Target: DUF982 domain-containing protein from Hyphomicrobiales: MKSHSSQALAADFTFTHVVALEIDGRWRFVETVDQALECLHEEFIGHDGPSFRRALNTCEAVFAGLVPAEGMRAAFVVAAMEAGYPFEVHARDQTLLERRIDVETENALIDVLMHTEP

Starting antibody Fv, with heavy (HC) and light (LC) chains each numbered sequentially: VH: QVQLQESGPGLVKPSETLSLTCSISGVSLEDLVTSWIRQSPGKGLEWIGYIAYFGFELYNPSLKSRLTISVDTSKNQFSLKITSVTAADTAVYYCASLLLDETHIREYWGQGTPVTVSS VL: EIVLTQSPATLSVSPGGRASLSCRASQSIGRSVSWYQQKPGQAPRLVIYGDSRRVTDISPRFSGSRSGTDFNLTISRMQSGDFAVYFCQQFYGDLFTFGQGTKLEIK

The predicted pose of the binder on its target:
């Protein structure tokens, strides 16, 4: 579902570097302001410290057209650090591609193990 | 009240380094995203770079090779250096800060400091 | 390169009149435009962001709008303090760009 400000500009809110973030044993990739905001709302429950709040405020400033998307990526990483979530920051290169394959393989294995019953 | 003040030399010789400081009072640097901007008759307003204490740095690509922007949290200051200056760097230099809080959008500017590059 | 082109370069308006300032992006940039006011000897001041949102304490006589790549700032019932240079500003990627400015002067 798109909001007015999110719908028009999703592609323009792409980070230059990708954040990989581990929550509950699963790695995921956060590549856009929208994905970072969704992650803050859904995966940071109980983590309402100053860095979390700055990340939310930075996101609002990005949607207002006052801060570039990389500002949100930086604020999001500090929020992840404050929450104690392991993270990696990747340039968009061959190393990231290899990392994506490893994560997809591991998540598929986790999914099989979680669905071992009929 | 939040106040920004630029300071530095008014005259710099060609090929030398331009150094400026933006001093901030009334708010912690932790809550700011700060820009350096310059204004000249030939180029108008030109963005130089962004910095925030939480690790955000973004530089104008045309200046990046000559440019350092830094923060000193103990002094509540941002700094700008441009190396190897030429007449094209003559401008009024501003710092401007966006306050990140949950209320209203607020942007604060210094008064500007003129810099002339001349032998 | 994305260019913001402001027109006209100079606009003359009588006190009490209405000004309409144009800013056009050279291609679709997909981002909101901000508007800055600058009076002689002063730093620029943000007046409109997000195409149409007024900064706190900016008079509702100021309004902004967008149609595609065309952005407008309208000032109604012009007062003496409104005569200034106005700049539009936009991000493209991670680079801020400013228009060249429109000088709004008394007719």

All structures and outcomes here came from computational prediction, not from measurement.

## Design 1

HC L98W with LC G30N and S32F scored below the starting reference. LC N30 gained a hydrogen bond to the backbone of target A8, LC F32 settled against target F63, and HC W98 still met target L66. LC F96 lost target P68, but the contacts did not clearly explain the decline.

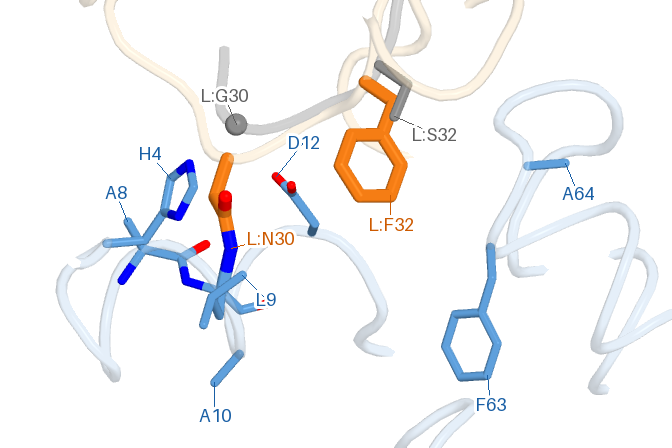
LC G30N and S32F near target A8, L9 and F63, with old side chains gray, new ones orange and target residues blue. Throughout, dashed lines are the polar contacts of just the one model drawn; the discussion ignores those that don't recur across predictions.

## Design 2

HC E30L and E102Y with LC D94M were predicted to weaken binding greatly. HC L30 kept a backbone hydrogen bond to target R54 but, being uncharged, lost the salt bridge. HC Y50 also lost its bond to the target L66 backbone. HC Y102 reached target L56, while LC M94 found no stable partner.

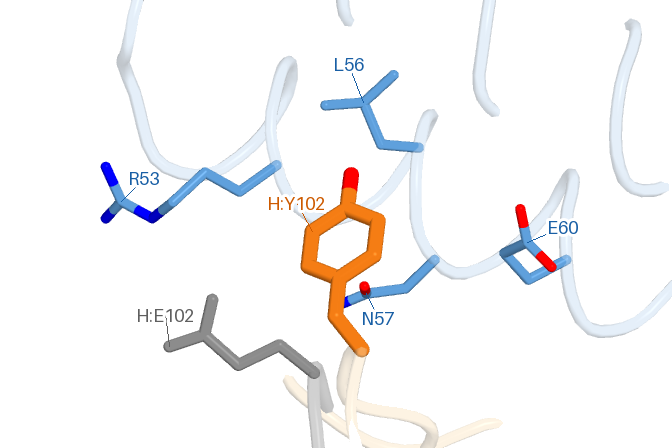
HC E102Y beside target R53, L56, N57 and E60.

## Design 3

HC E30Y and D31E with LC G50L and F96V gave a poorer predicted binder. Both CDR-H1 salt bridges to target R54 disappeared, even though HC E31 remained acidic. LC L50 traded a backbone hydrogen bond with target A64 for nonpolar contact with F63 and A64, and the smaller LC V96 fell short of target P68.

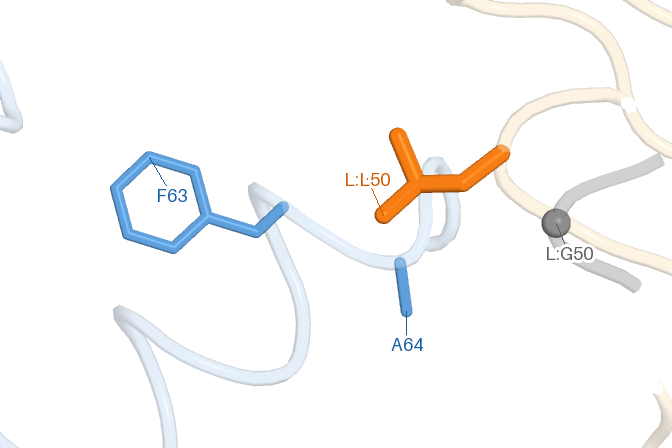
LC G50L beside target F63 and A64.

## Design 4

HC L29I and D101S with LC G30S and F96V were predicted to be tolerated, leaving the reference in place. Only LC F96 had made a firm contact, with target P68, and valine again lost it. Elsewhere, HC E30 lost its salt bridge, perhaps offset by new contacts such as HC L100 with target T58.

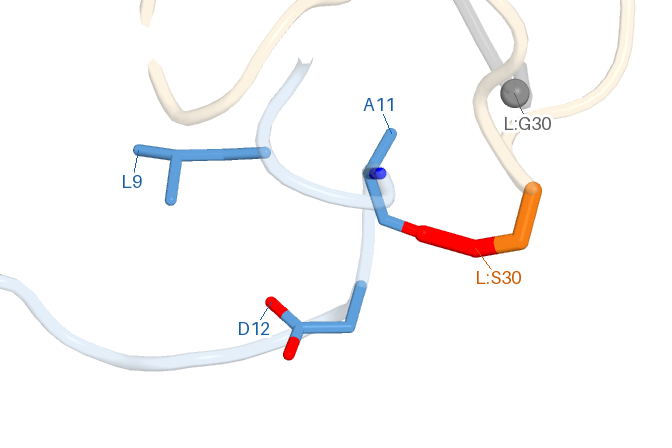
LC G30S near target L9, A11 and D12.

## Design 5

HC E30Q, L58P and L98E with LC R31P were predicted to be damaging. The pose shifted, HC Q30 only grazed target R54, and HC P58 largely withdrew from target P68. LC P31 stayed peripheral. HC E98 put a carboxylate against target A61 and L66, plausibly a poor match for those nonpolar side chains.

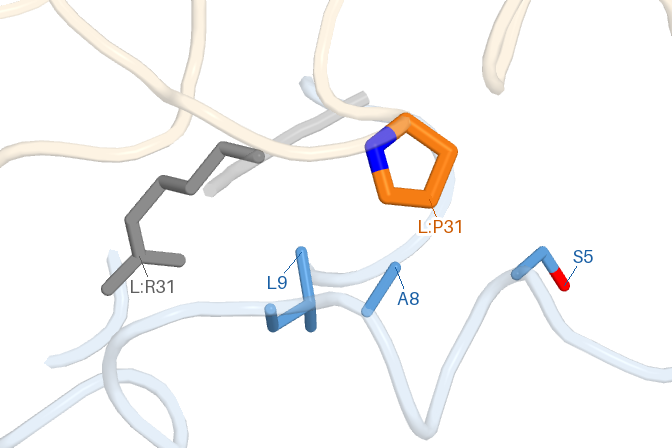
LC R31P near target S5, A8 and L9, with the old binder laid onto the new pose.

## Design 6

Predicted binding was weaker with HC D31T, Y53V and F54M. Threonine could not preserve the salt bridge to target R54, and HC V53 made no lasting contact. In CDR-H2, the HC F54 ring had covered target A74 and A75, whereas the flexible methionine only brushed V78 in a shifted pose.

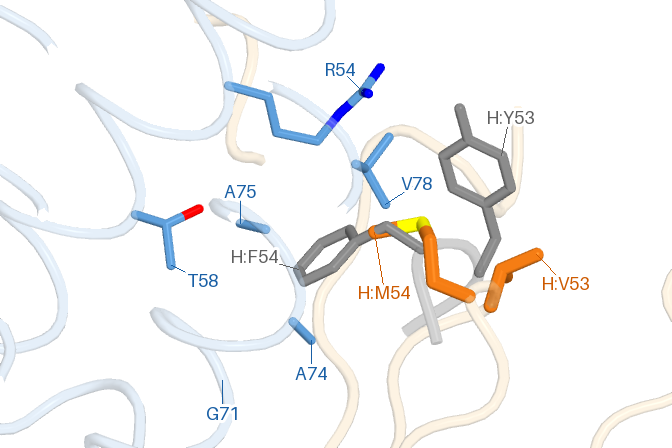
HC F54M and Y53V near target R54, A74, A75 and V78.

## Design 7

LC R31M and F91I were predicted to strengthen binding, and this design became the reference. In CDR-L1, methionine lay against target D12 and F13, where arginine had made only glancing contact with L9 and D12. In CDR-L3, LC I91 gave up target G65 but retained L66, V67 and P68. The added contact at LC 31 may have helped, though the substitutions were not separated.

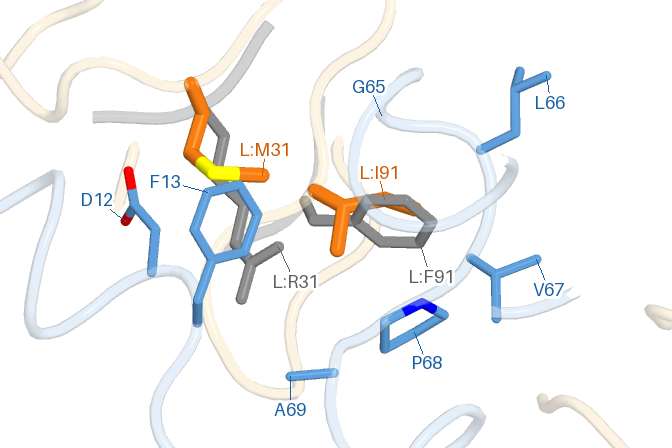
LC F91I and R31M with target D12, F13 and the G65–A69 segment.

## Design 8

LC I91A and Y92S scored level with the reference and were not kept. Alanine gave up most of the contact with target L66–P68, but LC S92 hydrogen-bonded to target D12 and LC F96 reached L66. These gains may have compensated for the smaller side chain.

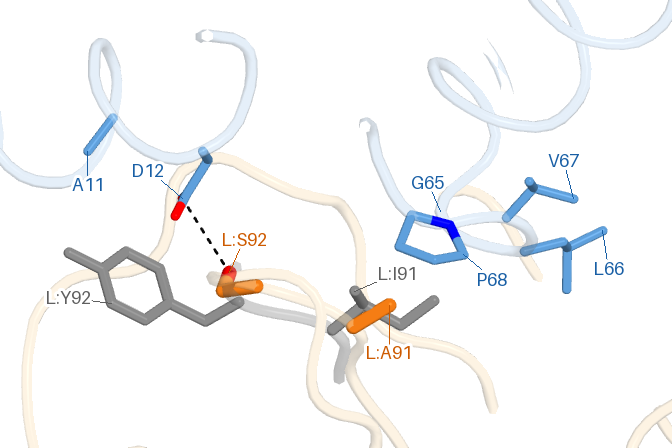
LC I91A and Y92S near target D12 and G65–P68.

## Design 9

HC E30I, Y50T and D101S with LC D94N scored above the reference and replaced it. LC N94, at a previously marginal CDR-L3 position, met target P68 and hydrogen-bonded to the E70 backbone. HC I30 lost the bonds to target R54, HC T50 lost L66 and P68, and HC S101 remained marginal. The HC E30 salt bridge and HC Y50 contacts were therefore dispensable in this combination.

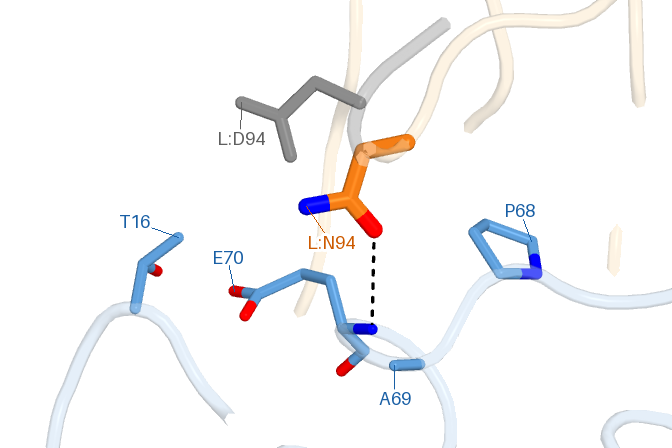
LC D94N beside target T16, P68, A69 and E70.

## Design 10

HC Y53A and L98V with LC N94D were predicted to be advantageous, and all were carried forward. The restored LC D94 hydrogen-bonded to the backbone of target A69 and E70, which may have outweighed the nearby like charge of E70. HC V98 met target V67 in place of L66, while HC 53 stayed out of contact. Elsewhere, HC I30 closed onto target R54 and HC V33 reached V67.

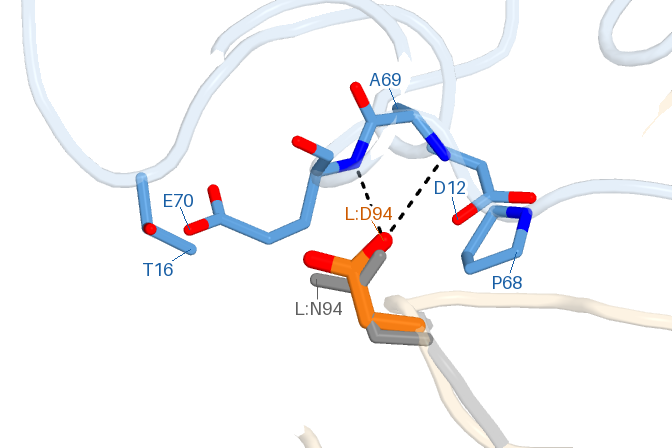
LC N94D beside target P68, A69 and E70.

## Design 11

HC S101I and E102R left predicted binding essentially unchanged, so the reference stood. The backbone hydrogen bond to target N57 passed from HC 102 to HC 101. Because this CDR-H3 contact used the main chain, side-chain identity may have mattered little.

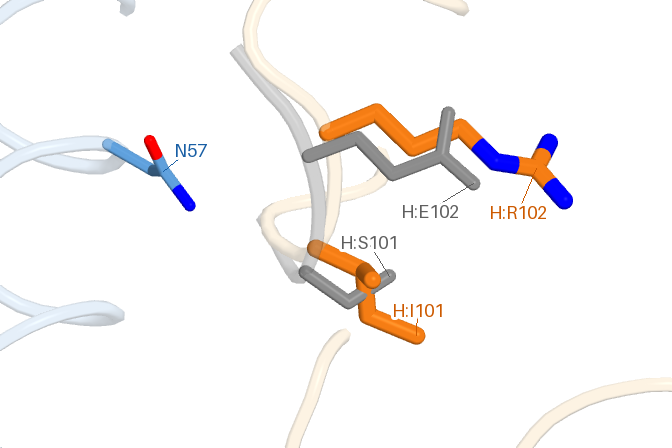
HC E102R and S101I beside target N57.

## Design 12

LC G30Q, S34I and Y49L were predicted to be tolerated but were not adopted. LC Q30 reached target A11, and LC I34 filled in against G65 and L66. Against those gains, framework residue LC L49 kept target A64 but lost L66, and LC M31 and G93 let go of target D12.

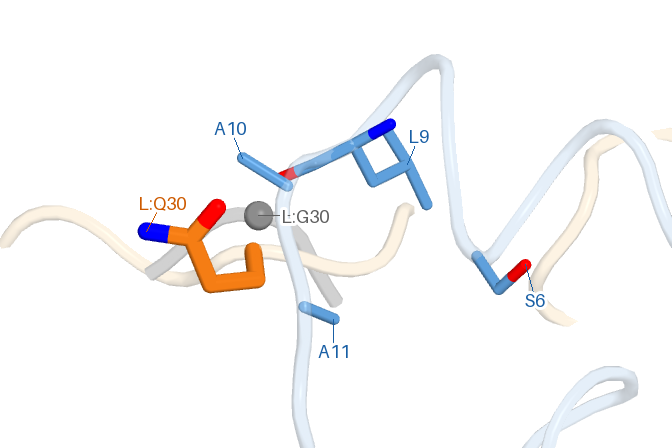
LC G30Q near target L9, A10 and A11.

## Design 13

HC L100Y with LC G30Q, S32D and D94G scored below the reference. The bulkier HC Y100 left target R54 and T58 to lie against N57 and E60. LC G94 lost the hydrogen bonds to target A69 and E70, and LC D32 exchanged a bond to the target A64 backbone for a salt bridge with K2. That bridge, and LC Q30 reaching target A8 and D12, apparently did not compensate.

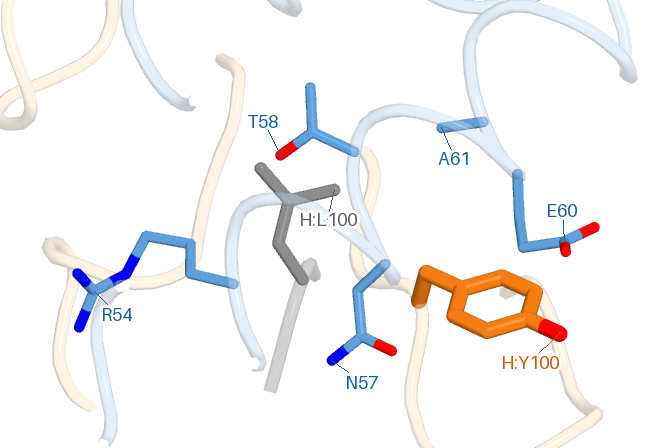
HC L100Y among target R54, N57, T58, E60 and A61.

## Design 14

Predicted binding was weaker with HC F54L, F56W, L58I and E107L. HC W56 and I58 preserved their predecessors' contacts around target P68 and E70, and HC 107 lost only a faint touch on L66. HC L54 kept target A75 but exchanged R54 and A74 for V78, and HC L100 also lost R54. Thinner coverage of that arginine may have contributed.

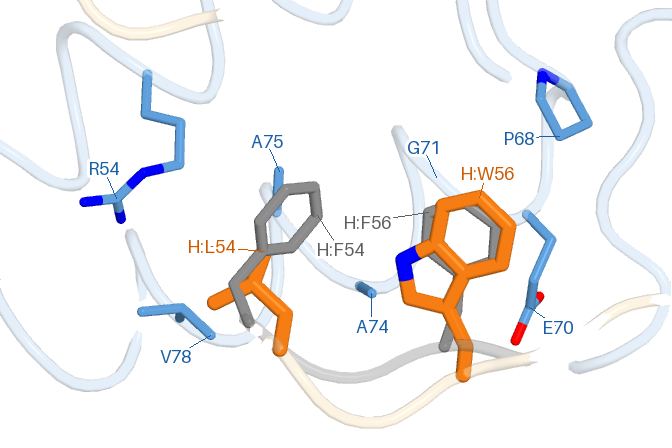
HC F56W and F54L with target R54, P68, E70, G71, A74, A75 and V78.

## Design 15

HC I30Y and F54N with LC Y49V and F96I gave a much poorer predicted binder, in a different pose. HC Y30 lost target R54, and the polar HC N54 made a backbone hydrogen bond to R54 but left A74 and A75. LC V49 moved from target A64 and L66 to F13 and F63, while LC I96 spanned L66–P68. The rearrangement obscured individual effects.

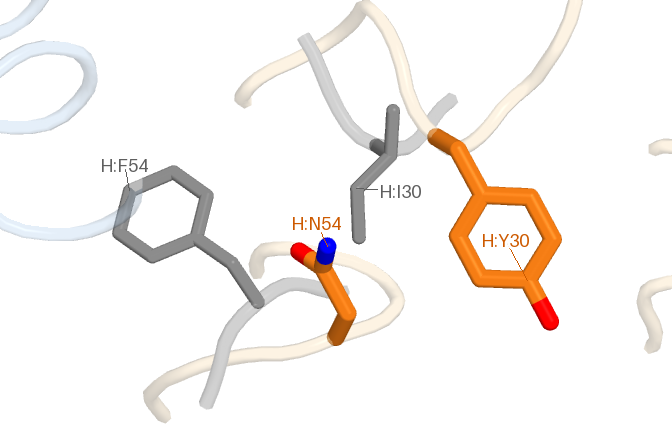
HC F54N and I30Y, with the old binder laid onto the new pose and no target residue close enough to draw.

## Design 16

LC G30S, M31N, S32A and G93R were predicted to be neutral and were not retained. LC S30 hydrogen-bonded to the backbone of target L9 and A11. That may have balanced LC N31 loosening from target D12 and F13, LC A32 losing its hydrogen bond to A64, and LC R93 losing the backbone bond to D12.

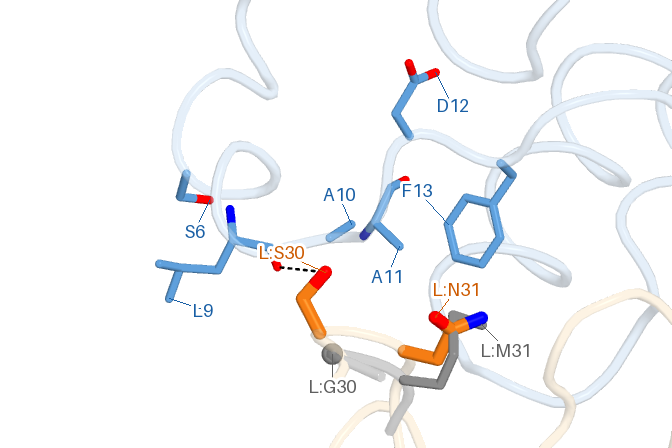
LC G30S and M31N near target L9, A11, D12 and F13.

## Design 17

HC D31Y and F56M with LC G93N scored about the same as the reference, which was kept. HC Y31 replaced the salt bridge to target R54 with packing, suggesting that charge was not essential there. HC M56 still covered target P68, E70 and G71 but lost A74, and LC N93 lost the bond to target D12.

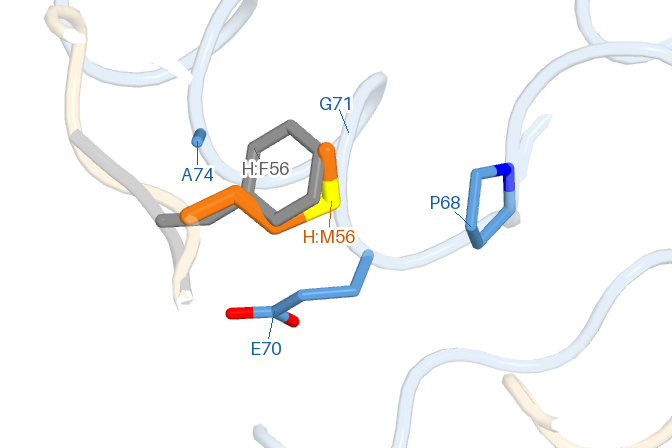
HC F56M against target P68, E70, G71 and A74.

## What the predictions favored

Design 10 was the best overall, a far better predicted binder than the start. It carried HC E30I, Y50T, Y53A, L98V and D101S with LC R31M and F91I.

Its sequence: VH: QVQLQESGPGLVKPSETLSLTCSISGVSLIDLVTSWIRQSPGKGLEWIGTIAAFGFELYNPSLKSRLTISVDTSKNQFSLKITSVTAADTAVYYCASVLLSETHIREYWGQGTPVTVSS VL: EIVLTQSPATLSVSPGGRASLSCRASQSIGMSVSWYQQKPGQAPRLVIYGDSRRVTDISPRFSGSRSGTDFNLTISRMQSGDFAVYFCQQIYGDLFTFGQGTKLEIK

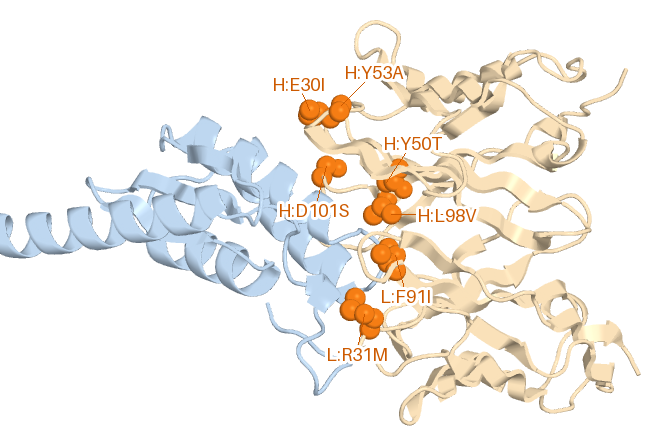
The whole final complex, with the target pale blue, the binder pale orange and side chains that differ from the start as orange spheres.

The predictions favored nonpolar cover for the target L66–P68 loop, supplied by HC V33, F56, L58, V98 and I105 and LC L46, Y49, I91 and F96. They also favored hydrogen bonds to exposed target backbone: LC S32 and G50 at A64, and aspartate or asparagine at LC 94 near E70.

Target R54 was held by HC I30, D31, F54 and L100, and packing appeared able to replace a salt bridge there. Phenylalanine at HC 54 also covered target A74 and A75, and every design that replaced it scored lower. LC M31 suited target D12 and F13, although that edge tolerated alternatives, as did HC 101 and 102.

The predictions argued against removing the HC 54 ring, putting bulk or charge at HC 98, enlarging HC 100 or LC 50, and stripping the polar group from LC 94. Since substitutions always came in groups, each of these preferences remained an inference.